Engineer: How does a binder cover a greasy patch of valine, phenylalanine and methionine while also satisfying the charged side chains and exposed backbone around it? That is the problem at this site on the BRCT domain of DNA ligase from Campylobacter hominis.

The target sequence is: ISQNVFTKKTVVITGTLSISRDEMKEKLIKMGANVTNSVSKKTDFVLFGKDAGSKLEKAKMLGVKAISEDEFKEML

The starting binder is a nanobody: EVQLVESGGGLVQPGRSLTLSCAASGFISGIVQRGWYRQAPGKQRELVAAIARDITGYADSVKGRFTISRDNAKNSIYLQMNSLRPEDTALYYCAASKKLYGWQYWGQGTQVTVSS

Analyst: The structures and effects here are all computed predictions, and none is confirmed by experiment. Numbering is sequential along each chain, with no antibody scheme. Every swap is in the binder, and each mutant is built on the running best and compared with it.

Engineer: What does Asp54Asn do in CDR2?

Analyst: It is expected to leave affinity about the same, so the starting design stays. Asp54 rests against target Lys65, and the neutral Asn54 uses its own backbone to hydrogen bond with that lysine. Removing the charge brings no evident benefit in this setting.

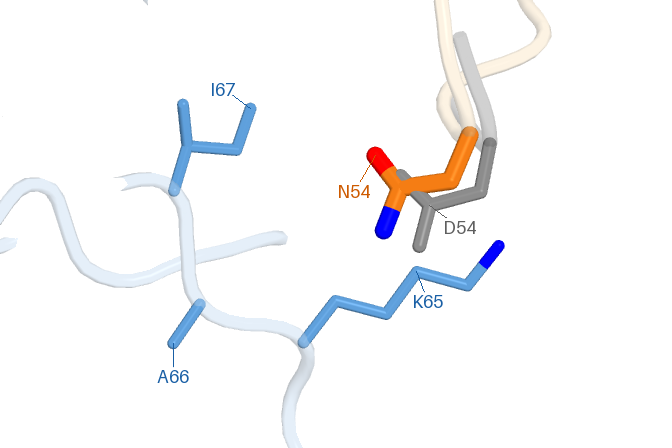
Asp54Asn is shown near target Lys65, Ala66 and Ile67, with the old side chain gray, the new one orange and target residues blue. Each close-up shows one of several predicted models, with close polar atoms joined by dashes; only those that persist from model to model count as bonds in the text.

Engineer: And Val32Ser, in CDR1?

Analyst: Predicted affinity hardly moves, and valine is retained. Both side chains lie against target Met75, so the smaller, polar serine seems able to maintain this contact.

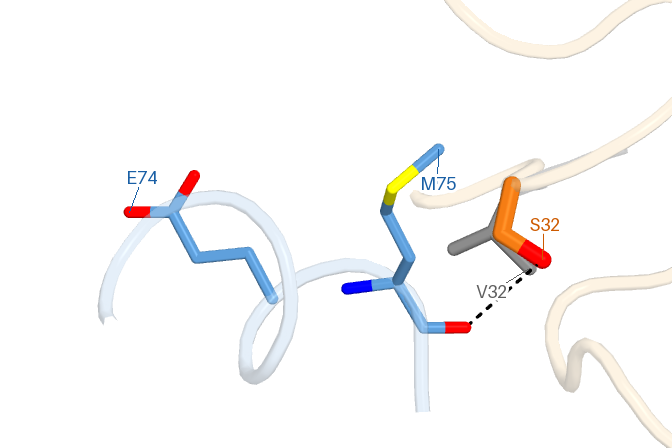
Val32Ser is shown beside target Glu74 and Met75.

Engineer: What about Ile55Leu + Thr56Ile in CDR2?

Analyst: This pair is expected to enhance affinity greatly, and it becomes the running best. Leu55 keeps isoleucine's contacts with target Val5, Phe6, Phe45 and Ile67 and adds Lys65. Ile56 grazes target Val5 and Phe45, while the backbone hydrogen bond to target Lys9 passes from binder position 56 to Tyr58.

Farther away, binder Lys99 gains contact with target Leu76 and binder Leu100 with target Phe72, though binder Arg53 leaves target Glu71. The new shapes may seat the nanobody better on the hydrophobic patch, but this mutant cannot divide the credit between the swaps.

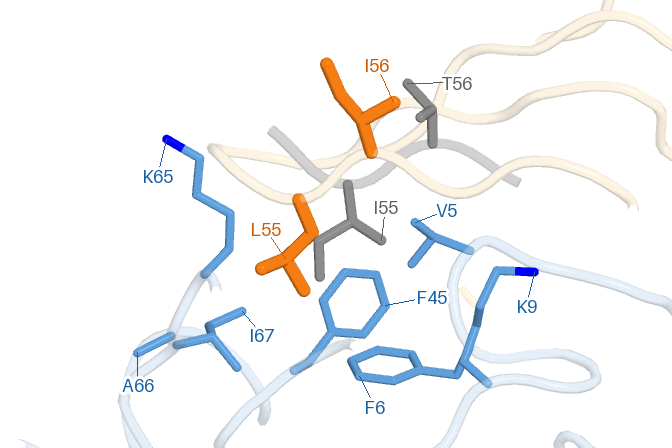
Ile55Leu + Thr56Ile is shown with target residues including Val5, Phe6, Lys9, Phe45 and Ile67.

Engineer: How does Lys99Leu + Leu100Thr fare in CDR3?

Analyst: It is expected to reduce affinity sharply and is dropped. Lys99 lies against target Leu76 and hydrogen bonds to its backbone. Leu100 nestles among target Phe6, Met31, Phe72 and Met75, with its backbone bonding to Asn4 and Met75. Neither replacement can be placed reliably. A short, polar threonine would plausibly fill that hydrophobic space poorly, but the two swaps are not separated here.

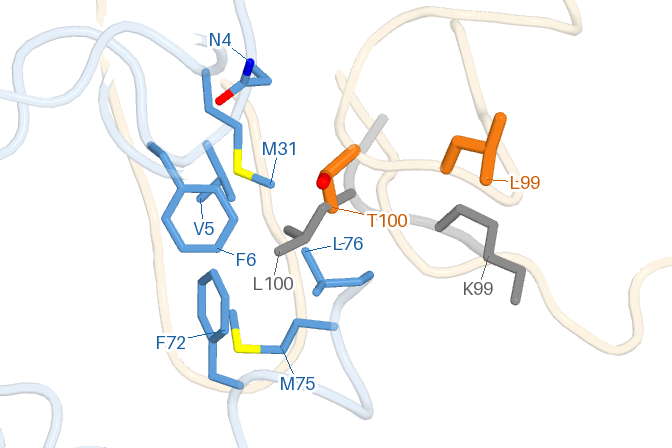
Lys99Leu + Leu100Thr is shown with target residues including Phe6, Met31, Phe72, Met75 and Leu76.

Engineer: What happens with Leu55Tyr?

Analyst: A large reduction in affinity is expected, so Leu55 stays. Tyrosine keeps most of leucine's partners and hydrogen bonds to the backbone of target Ala66, but loses target Phe45. Binder Asp54 ends up near the like charge of target Glu71, and binder Leu47 and Tyr58 lose their backbone bonds to target Gln3 and Lys9, respectively. The bulky ring may be pushing the interface out of alignment.

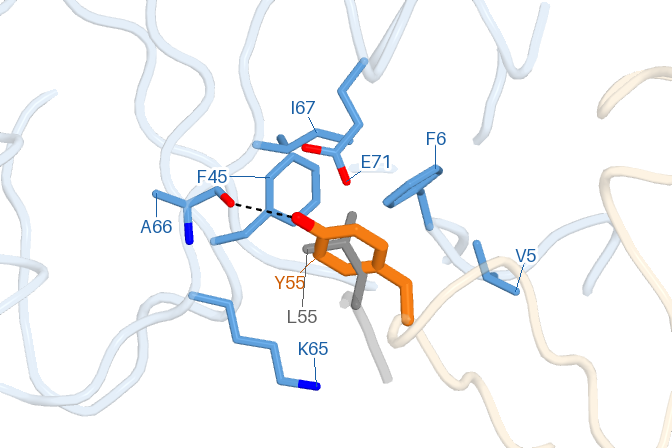
Leu55Tyr is shown with target residues including Val5, Phe6, Phe45, Ala66 and Glu71.

Engineer: What about Ile28Thr in CDR1?

Analyst: Expected affinity is essentially unchanged, and the swap is left out. Neither residue has a lasting contact with the target, which fits the lack of effect.

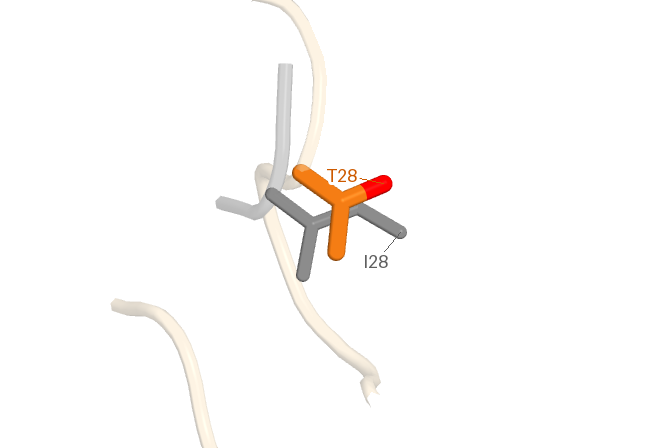
Ile28Thr is shown with no target residue near enough to draw.

Engineer: What does Asp54Asn do with Leu55 and Ile56 in place?

Analyst: Here it is expected to enhance affinity, and it joins the running best. Asp54 only brushes target Lys65, whereas Asn54 hydrogen bonds to the backbone of target Ala66. An amide can donate a hydrogen bond to a backbone carbonyl, which a carboxylate cannot. Since the same swap is neutral in the starting design, its new neighbours probably help position it.

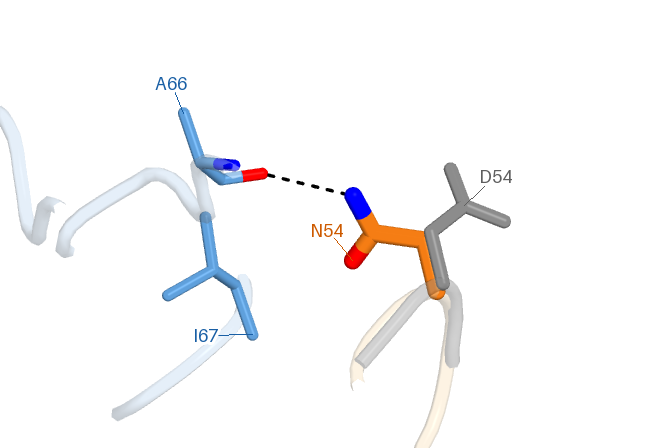
Asp54Asn is shown beside target Ala66 and Ile67.

Engineer: And Ile56Thr, restoring the original residue?

Analyst: That is expected to reduce affinity, so Ile56 remains. Both residues lightly touch target Val5 and Phe45, and threonine also skims Lys9. Binder Asn54 gains a backbone bond to target Lys65, while binder Arg53 loses target Ile67. Isoleucine thus contributes in this background, perhaps by shaping the loop, since its direct contacts are faint.

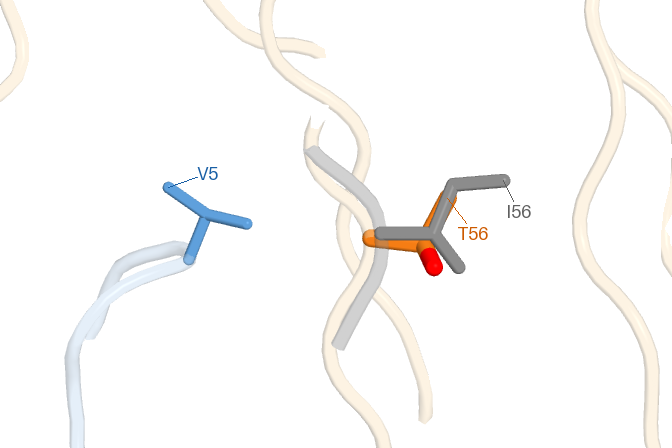
Ile56Thr is shown beside target Val5.

Engineer: What comes of Lys99Arg?

Analyst: No appreciable change in affinity is expected, and lysine stays. Arginine keeps the positive charge but only grazes target Met75 and Leu76, without lysine's hydrogen bond to the Leu76 backbone. That bond appears dispensable here.

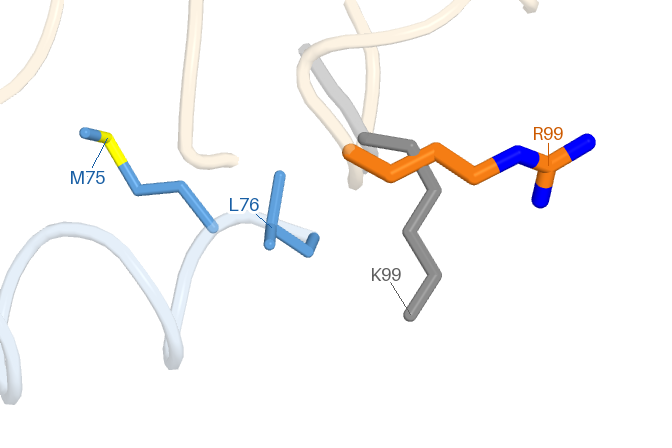
Lys99Arg is shown near target Met75 and Leu76.

Engineer: How about Asn54Leu?

Analyst: The swap is expected to reduce affinity severely and is discarded. Leucine is similar in size to asparagine, but its side chain cannot hydrogen bond to the backbone of target Ala66. That may be the cause, although leucine's modelled position is too uncertain to show what it does instead.

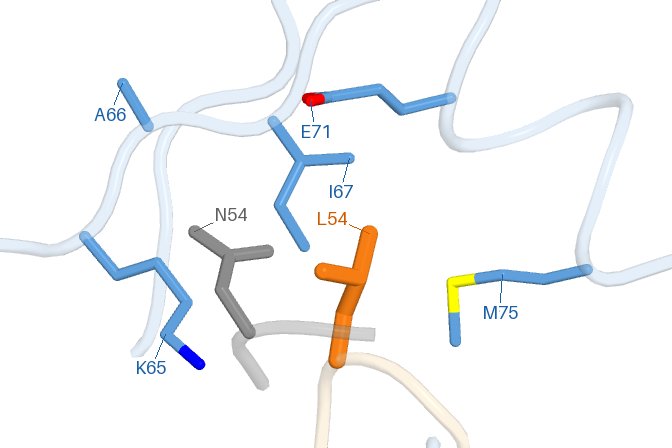
Asn54Leu is shown with target Lys65, Ala66, Ile67, Glu71 and Met75.

Engineer: What does Val32Thr + Ile56Leu do?

Analyst: Predicted affinity falls steeply, so neither swap is kept. Thr32 meets target Met75 as valine does, and Leu56 keeps light contact with target Val5 and Phe45 while brushing Lys9. Binder Leu55 gains contact with target Val5, and binder Arg53 loses target Ile67. These small shifts do not explain so large a loss or identify the swap responsible.

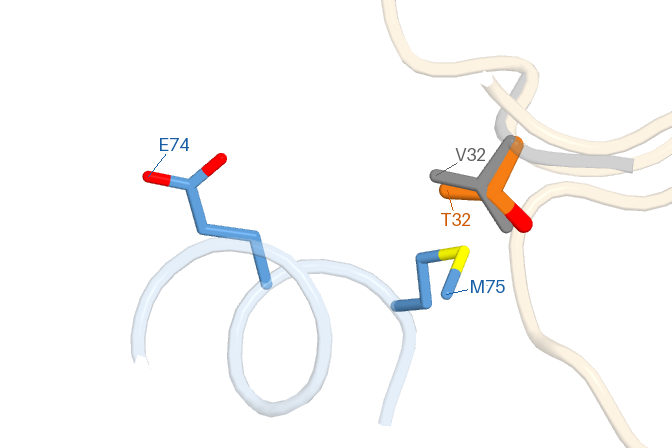
Val32Thr is shown beside target Glu74 and Met75.

Engineer: And Ile28Thr + Lys98Arg, in CDR1 and CDR3?

Analyst: Together they are expected to enhance affinity, and both enter the running best. Position 28 still has no persistent target contact. Arg98 just reaches target Met75, where lysine has no regular partner, and binder Tyr101 gains contact with target Leu76. Ile28Thr alone is neutral in an earlier background, which suggests that arginine helps arrange CDR3, but no mutant isolates Lys98Arg.

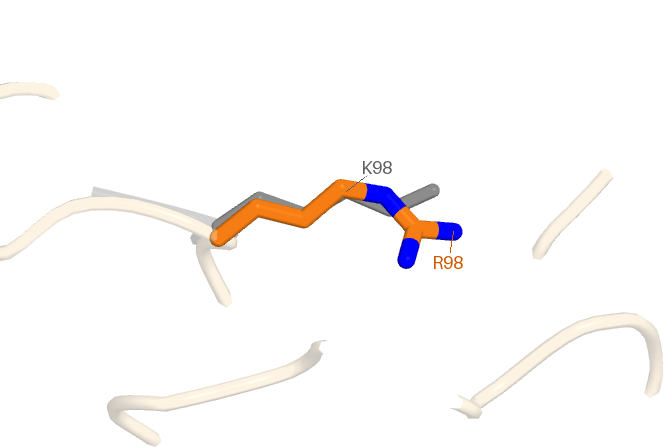
Lys98Arg is shown with no target residue near enough to draw.

Engineer: What about Gly30Ser in CDR1?

Analyst: Affinity is expected to hold steady, and Gly30 stays. Neither glycine nor serine engages the target consistently, so the added hydroxyl has no apparent partner there.

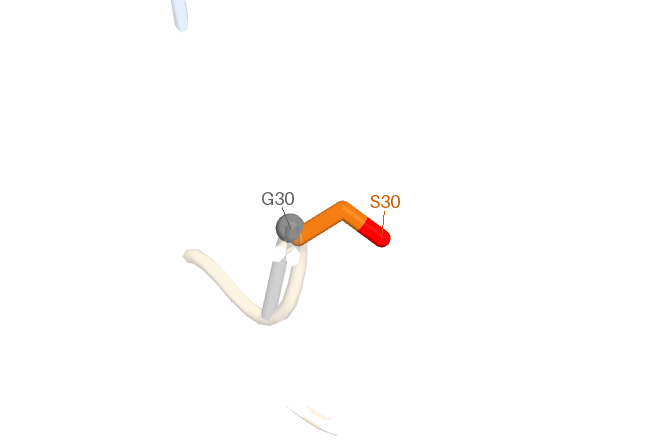
Gly30Ser is shown with no target residue within drawing range.

Engineer: How does Gln33Met + Lys99Arg fare?

Analyst: It is expected to reduce affinity and is set aside. In CDR1, Met33 keeps glutamine's contact with target Asn4 but loses its hydrogen bond to the backbone of target Val5. Arg99 loses the bond to target Leu76. Binder Leu100 gains a backbone bond to target Asn4, and binder Tyr101 meets target Met31, without making up the difference. As Lys99Arg alone is neutral earlier, the missing glutamine amide is the likelier cause.

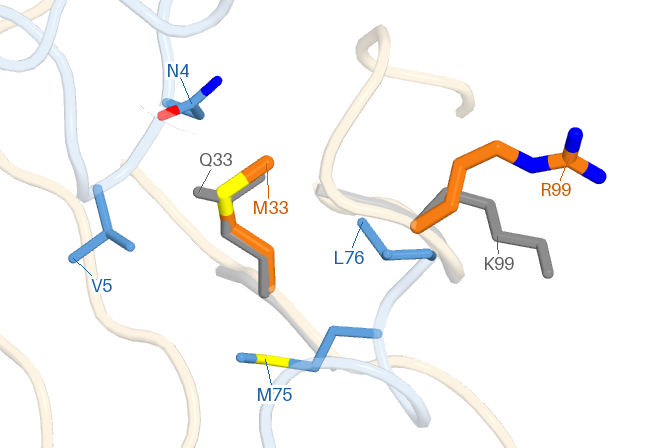
Gln33Met + Lys99Arg is shown with target Asn4, Val5, Met75 and Leu76.

Engineer: What happens with Asn54Thr + Ile56Thr?

Analyst: This mutant is expected to reduce affinity greatly, so the running best stands. Thr54 trades the bond to target Ala66 for one from its own backbone to target Lys65. Thr56 only skims target Val5, Phe45 and Lys65, and binder Arg53 loses target Glu71. Ile56Thr is already unfavorable alone, and removing the amide at 54 probably adds to the cost.

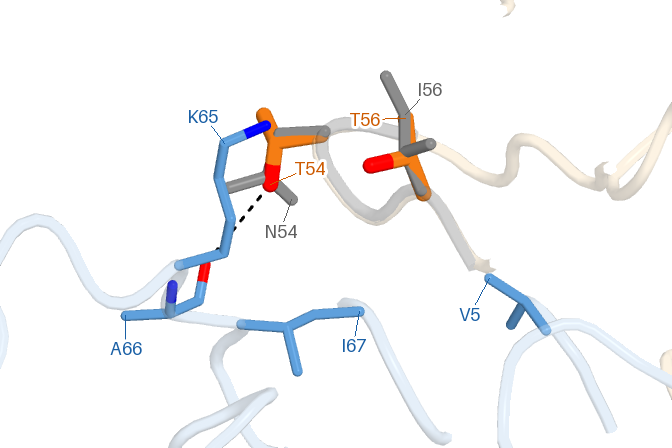
Asn54Thr + Ile56Thr is shown with target Val5, Lys65, Ala66 and Ile67.

Engineer: And Asn54Asp + Lys99Arg?

Analyst: Reduced affinity is expected, and neither swap is adopted. Asp54 gives up the bond to target Ala66 for a faint touch on target Lys65. Arg99 here preserves both of lysine's interactions with target Leu76, and binder Leu100 and Tyr101 again pick up target Asn4 and Met31, respectively. That points to position 54, in line with the gain from the opposite swap.

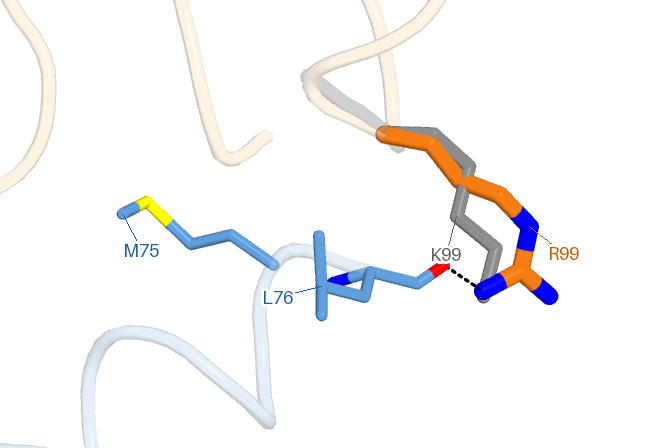
Lys99Arg is shown beside target Met75 and Leu76.

Engineer: What does Tyr58Asp + Lys99Tyr do, across CDR2 and CDR3?

Analyst: Predicted affinity is about level, so the running best is unchanged. Asp58 keeps the backbone bond to target Lys9 and adds a salt bridge with it. Tyr99 lies against target Leu76 without lysine's hydrogen bond. Binder Tyr37 gains a bond to the backbone of target Gln3, and the extra contacts of binder Leu100 and Tyr101 recur. Gains and losses may cancel, or both swaps may matter little.

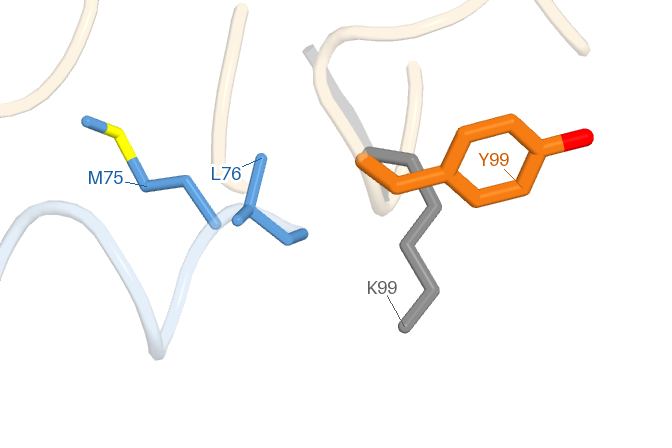
Lys99Tyr is shown beside target Met75 and Leu76.

Engineer: How about Ile56Thr + Gly102Tyr?

Analyst: The pair is expected to leave affinity much as it is, and is not carried forward. Thr56 makes the same light contacts as isoleucine. In CDR3, Tyr102 loses glycine's backbone bond to target Ser2, but binder Tyr101 forms one instead. Binder Gln33 loses target Asn4 and Val5, binder Leu100 bonds to that Asn4, and binder Lys63 nears the like charge of target Lys9. The contacts do not explain why the earlier cost of Ile56Thr is absent.

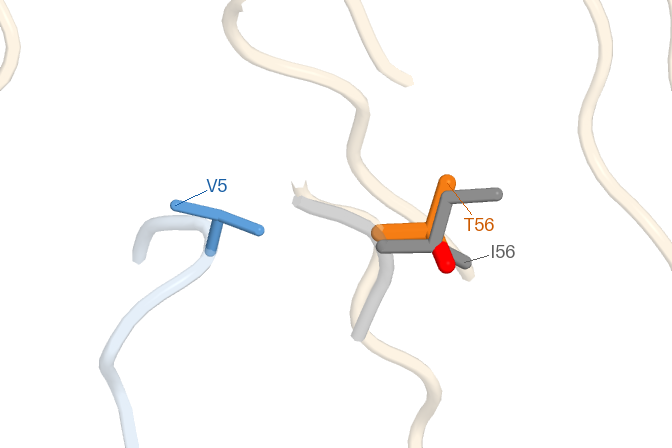
Ile56Thr is shown near target Val5.

Engineer: What does Lys99Leu do alone?

Analyst: It is expected to reduce affinity, so Lys99 stays. Leucine still rests on target Leu76 but cannot bond to its backbone, while binder Tyr101 gains target Met31. The missing bond is not a full explanation, because arginine and tyrosine can lose it in mutants with no net penalty. The position may prefer a side chain with a polar end.

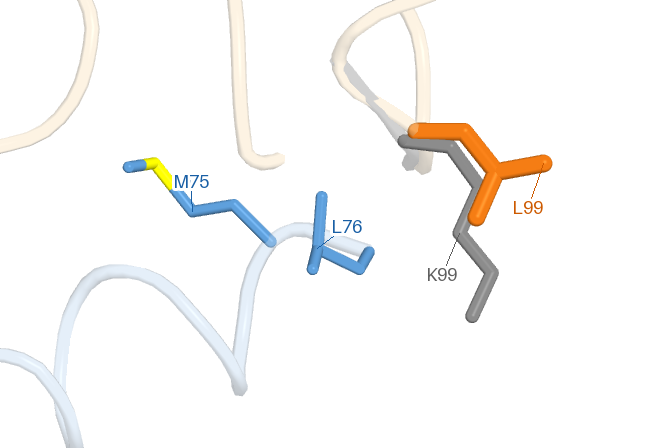
Lys99Leu is shown beside target Met75 and Leu76.

Engineer: Which design is best overall?

Analyst: The one carrying Ile28Thr + Asp54Asn + Ile55Leu + Thr56Ile + Lys98Arg. These swaps are expected to enhance affinity greatly over the start, and the interface is predicted with confidence.

Its sequence is: EVQLVESGGGLVQPGRSLTLSCAASGFTSGIVQRGWYRQAPGKQRELVAAIARNLIGYADSVKGRFTISRDNAKNSIYLQMNSLRPEDTALYYCAASRKLYGWQYWGQGTQVTVSS

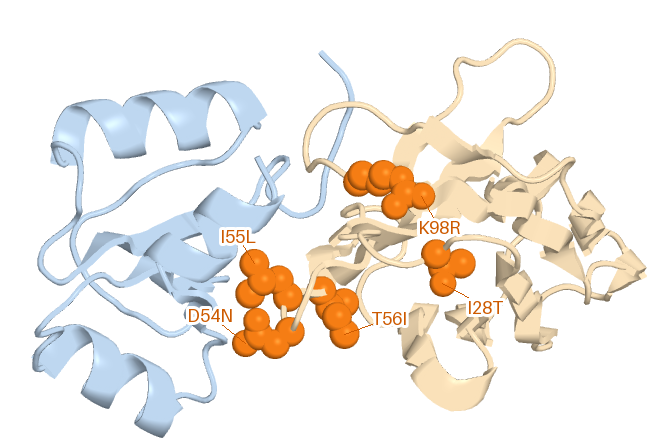
The whole final complex is shown with the target pale blue, the binder pale orange and the side chains that differ from the start as orange spheres.

Engineer: So what does this target want from a binder?

Analyst: The predictions favor two aliphatic anchors: binder Leu55 on target Phe6, Phe45 and Ile67, and binder Leu100 on target Phe6, Met31, Phe72 and Met75. The case for Leu100 rests on its contacts and one double mutant. Isoleucine is generally preferred at binder position 56, despite its light touch.

Around the anchors, they favor polar side chains that reach the target's backbone: Asn54 to target Ala66, given Leu55 and Ile56 beside it, and probably Gln33 to target Val5. Lysine or arginine suits position 99, and Arg98 is favored together with Thr28. Binder Arg53 forms a salt bridge with target Glu74, and binder Leu47 and Trp103 hold target Gln3, though no swap tests those three.

The predictions argue against tyrosine at binder position 55, against replacing the amide at 54 and probably at 33, and against leucine at 99, especially with threonine at 100. The single polar swaps at 28, 30 and 32 offer little. An added hydrogen bond or salt bridge does not ensure higher predicted affinity, so the favored approach is to preserve the hydrophobic fit and then pair with the backbone around it.